The target is a CENP-V/GFA domain-containing protein from Thalassospira, possibly just one domain of it, and the binder is a 125-residue nanobody.

Target sequence: MGNSAHKETVYRGGCHCGDVRYEVHGPIDDAVMCHCELCRKLHGHVSSYARFDRHHLKLAKDDGLRWYRMSDKTDRGFCKECGTALFWRPVRNDNMALMPGTLDDTKGMTTVGQIYCADKGDYYPLDPAIPQHDHSDKAENAAVADQS

Starting nanobody: QVQLQESGGGLVQAGGSLRLSCAASGGSLSLYAMGWFRQAPGKEREFVAASSWSGRFTYYADSVRGRFTISRDNAKNTVYLEMNSLKPEDTAVYYCAAGEDWGGDLIEEEDYDFWGQGTQVTVSS

The site spans strands bearing the target's V32, Y49, R51 and W88, and loops bearing its D29, K73, R92, H133 and H135. Numbering runs sequentially along each chain, not by an antibody scheme. Every structure and outcome here is computed, and nothing was measured in a lab. Each round makes swaps in the nanobody and is compared with the parent, the best design so far.

Judge W53Y/Y59R/E108G/E110N: does predicted binding drop? Yes, sharply. In the parent, CDR2's W53 rests against target D29 and V112, Y59 hydrogen-bonds to target N95, and CDR3's E108 pairs with target R92, while E110 is marginal. The variant cannot be placed reliably, so no single swap can be blamed.

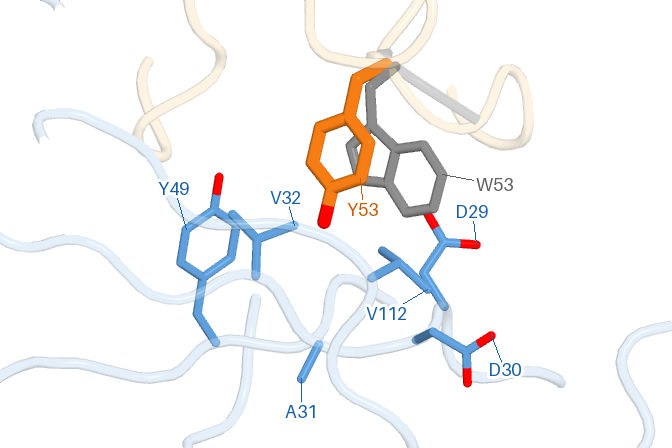
W53Y laid onto the parent's pose near target D29 and V112, with the old side chain gray, the new one orange and target residues blue. Throughout, dashed lines are the polar contacts of just the one model drawn; the text goes by what most predictions agree on, which may be fewer bonds.

Is L31V/S52E/W53F/E100N predicted to make a weaker binder? Yes, much weaker in the prediction. The swaps shrink L31, W53 and E100, which reached target H133, V112 and I115 respectively, and add an acid near target R51. Shorter side chains may leave gaps, but there is no trustworthy pose to check.

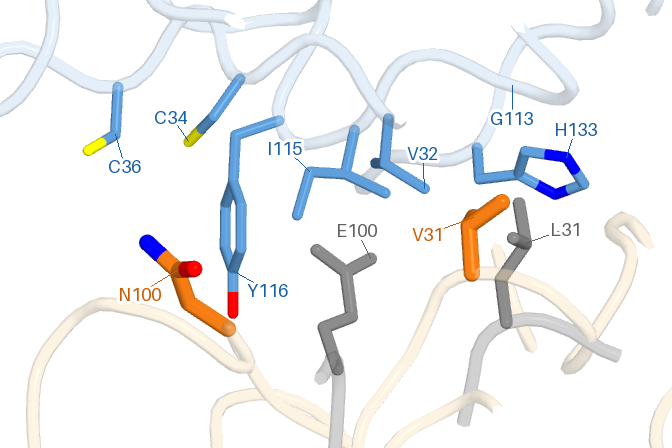
L31V and E100N near target G113, I115 and H133.

Up, down or flat: predicted binding after W102F/G104T? Up. In CDR3, W102 only grazed the target. The pose shifts, and F102 settles among target V32, Y49, R51, W88 and I115, with a backbone hydrogen bond to W88. The smaller ring probably fits this largely hydrophobic pocket better. T104 makes only glancing contact, though its contribution is not isolated. This variant becomes the parent.

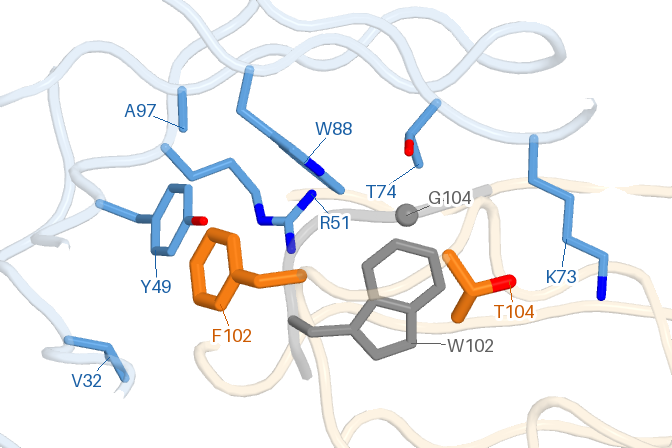
W102F and G104T with target V32, Y49, R51 and W88.

What is the expected outcome of Y59V/E100R/G103R/D111N? Greatly diminished binding is predicted. Y59 had hydrogen-bonded to target R51 and N95, E100 to target H133, and D111 formed a salt bridge with target K73. No dependable pose emerges. Trading acids for arginine and asparagine plausibly suits this partly basic surface poorly.

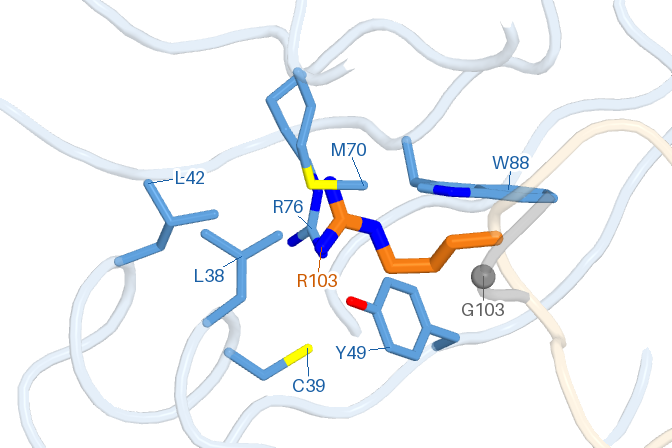
G103R laid onto the parent's pose near target Y49 and W88.

Judge F57Q/E108Y: does modelled binding fall? Yes, steeply. The F57 ring in CDR2 lay across target D29, R51, F52, D53 and N95, and E108 paired with target R92. Glutamine lacks that flat surface and tyrosine lacks the charge. Either loss could matter, as the variant's placement is uncertain.

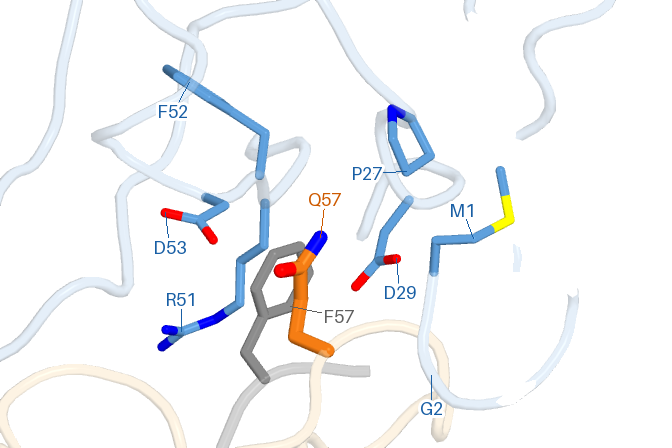
F57Q near target D29, R51, F52 and D53.

Is F102Y/D105S expected to weaken the binder? Yes, greatly, as computed. The pose shifts, and Y102 leaves target V32 and R51 for C34 and C39, losing its backbone bond to W88. S105 keeps a backbone bond to target N93 but gives up the salt bridge with R92. The pocket may not welcome a hydroxyl, though the lost charge could equally be responsible.

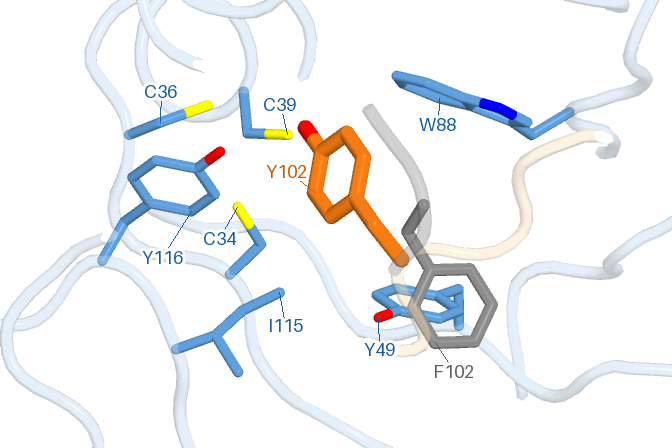
F102Y with target C34, C39, Y49 and W88.

Up, down or flat: expected binding after L31Q/S54T/R56M/D105Q? Far down. R56 and D105 lose the charges that paired with target D29 and R92. The swaps also alter S54, a hydrogen-bond partner of target D29, and make L31 polar beside target P131 and H133. The lost salt bridges are plausible causes, but the modelled complex is too uncertain to tell.

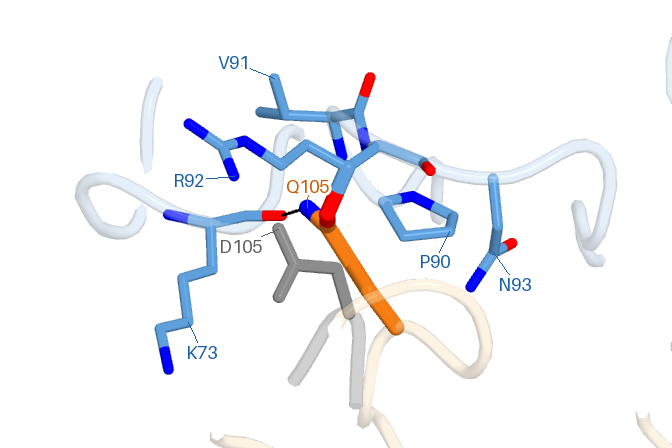
D105Q near target K73, R92 and N93.

What should we expect from R56E/E100D/D105S/I107E? Much poorer binding, according to the prediction. An acid replaces R56, the partner of acidic target D29, which invites repulsion. D105 and I107, both formerly against target R92, change character too. With no reliable pose, the effect of shortening E100 cannot be separated out.

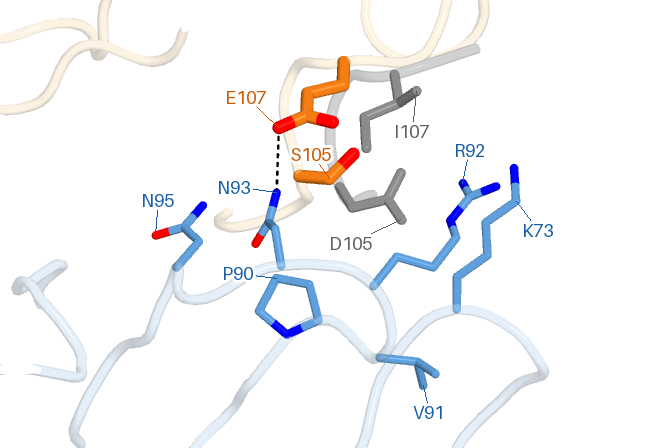
D105S and I107E near target P90, R92 and N93.

Judge L31R/R56I/D101L/F102N: does computed binding drop? Yes, a long way. R56 and D101 can no longer form salt bridges with target D29 and R51, while the hydrophobic L31 and F102 turn polar. The chemistry seems mismatched across all three CDRs, and the variant finds no convincing position.

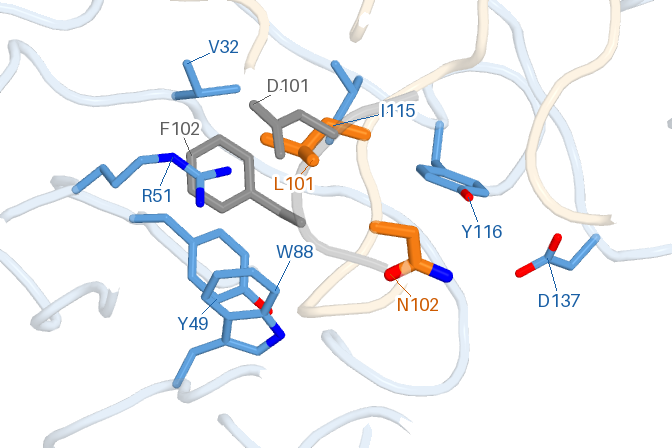
F102N and D101L laid onto the parent's pose near target Y49, R51 and W88.

Does T104G/D113L make a weaker binder, as modelled? No, it is predicted to be stronger. Near the end of CDR3, D113 only brushed target H135, whereas L113 lies against it. The binder's Y32 and F114 also gain contact with H135, although D105 loses some with target P90 and R92. A nonpolar neighbor may suit the histidine ring, but the return to glycine at 104 could also help. Both swaps pass into the new parent.

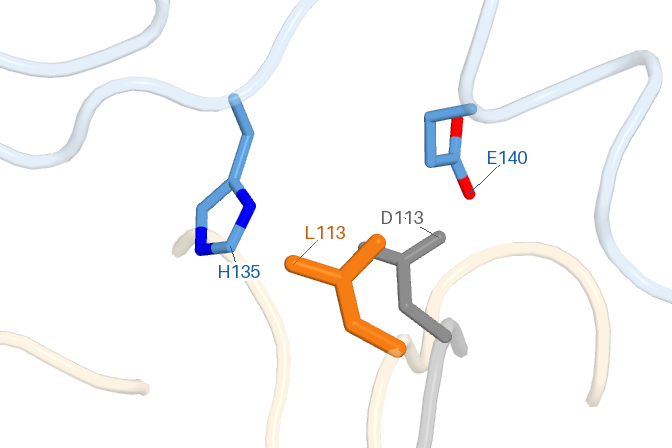
D113L beside target H135 and E140.

Up, down or flat: modelled binding after S52N/E100L? Sharply down. N52, whose serine predecessor touched target R51, hydrogen-bonds to target D29. L100 still meets target I115 and Y116 but cannot make the glutamate's hydrogen bond to H133. The pose shifts, and F102 loses target V32 and Y49, so the cost may lie partly in a disturbed pocket.

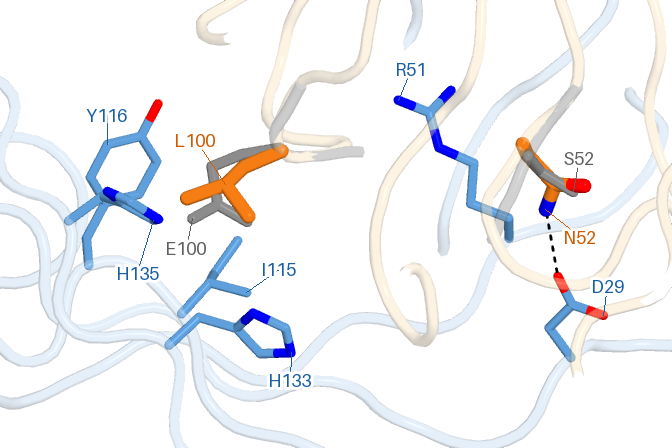
E100L and S52N with target D29, R51, I115 and H133.

What is the expected outcome of Y32N/S52V/F57L/G103V? Binding is predicted to be far weaker. N32 loses the tyrosine's hold on target H135 and scarcely reaches H133, while L57 gives up target D29 and F52. V52 stays against target R51, and V103 gains contact with target Y116. Losing the aromatic rings seems the likeliest cause.

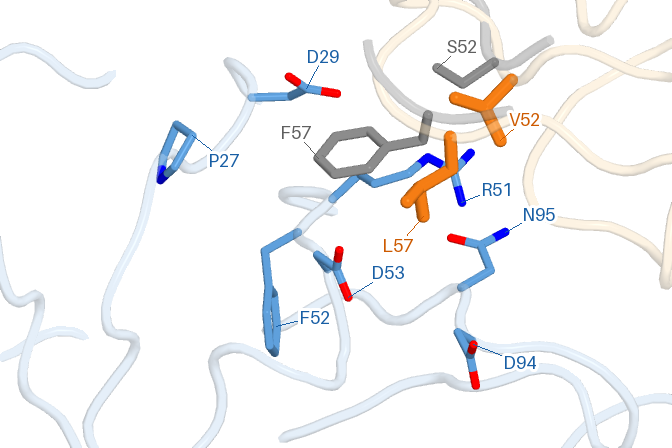
F57L and S52V near target D29, R51 and F52.

Judge S52E/Y59T: does predicted binding decline? Yes, it does. E52 gains a salt bridge with target R51 but sits close to the like charge of target D29. T59 loses the tyrosine's contacts with target R51 and N95 and hardly reaches N93. The new bridge apparently fails to make up for these costs.

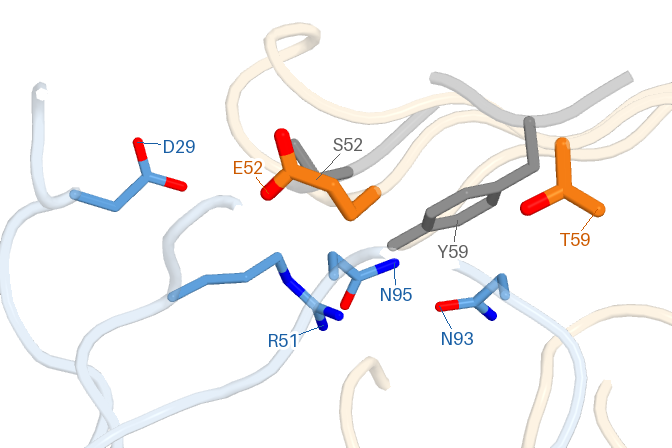
S52E and Y59T with target D29, R51, N93 and N95.

Is S28T/E100D/G103V/L106G expected to weaken the binder? No, the prediction is stronger binding. D100 hydrogen-bonds to both target H133 and H135, where E100 bonded only to H133. V103 leans on target Y116, which glycine scarcely touched, and F102 gains target A97. Positions 28 and 106 make no steady contact before or after. The shorter acid and the valine are plausible contributors, though neither is isolated and each appeared in an earlier losing combination. All these swaps join the parent.

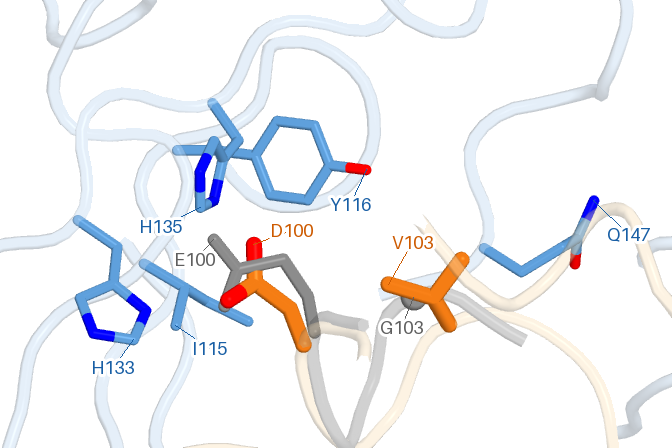
E100D and G103V with target Y116, H133 and H135.

Up, down or flat: computed binding after F102Q/I107L? Well down, a large loss. Q102 keeps target Y49 and R51 but loses V32, W88 and A97, and CDR2 sheds hydrogen bonds to target R92 and N95. L107 touches target R92 as isoleucine did, so suspicion falls mainly on the polar side chain in the pocket.

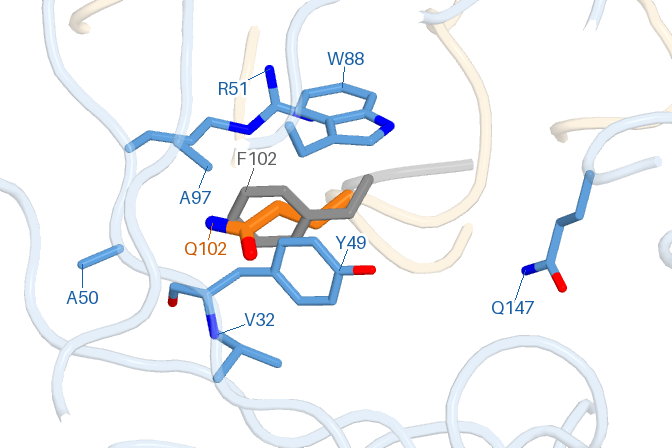
F102Q with target V32, Y49, W88 and A97.

What is the expected result of R56N/V103F? Predicted binding is much reduced. N56 hydrogen-bonds to target D29 but loses arginine's salt bridge and its contacts with target P27 and I28. F103 keeps target Y116 and extends to C34 and C39, while the binder's F57 and T58 lose target N95. The larger ring apparently cannot offset the loosened CDR2, and may itself be unhelpful.

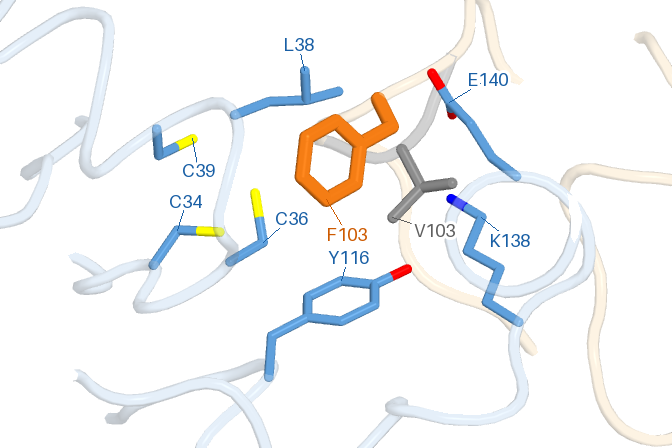
V103F with target C34, C39 and Y116.

Judge S54E/Y59H/D100S/D105S: does modelled binding drop? Yes, heavily. An acid replaces S54 next to target D29, and Y59 shrinks beside target R92 to D94. The serines remove acids that engaged target H133, H135 and R92. No credible pose remains to show which change matters most.

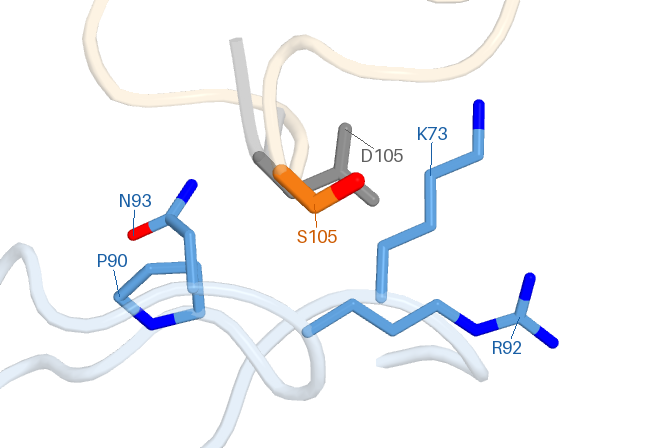
D105S near target K73, R92 and N93.

The best design carries S28T/E100D/W102F/G103V/L106G/D113L, with position 104 back at glycine. Its modelled interface is confident, and it is predicted to bind far better than the starting nanobody.

Final sequence: QVQLQESGGGLVQAGGSLRLSCAASGGTLSLYAMGWFRQAPGKEREFVAASSWSGRFTYYADSVRGRFTISRDNAKNTVYLEMNSLKPEDTAVYYCAAGDDFVGDGIEEEDYLFWGQGTQVTVSS

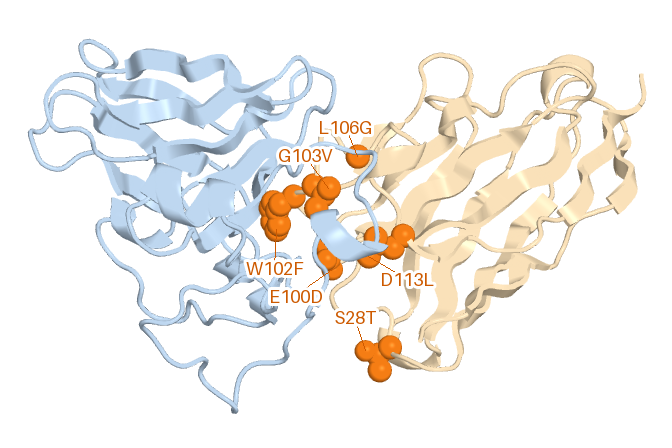
The final complex, with the target pale blue, the binder pale orange and side chains that differ from the start as orange spheres.

What does this target want? Since swaps always came in groups, these preferences are inferences. The predictions favor phenylalanine at binder position 102, in the pocket formed by target V32, Y49, R51, W88 and A97, with valine at 103 against target Y116. They favor D100 for hydrogen bonds to target H133 and H135, with the binder's L31, Y32, L113 and F114 supplying nonpolar surface around those histidines.

They also favor keeping CDR2's aromatic W53, F57 and Y59, and matching charges: binder R56 with target D29, binder D101 with target R51, and binder D105, E108 and D111 with target R92 and K73. They argue against acids near target D29, polar replacements at 102, smaller substitutes for the CDR1 and CDR2 rings, and giving up established salt bridges.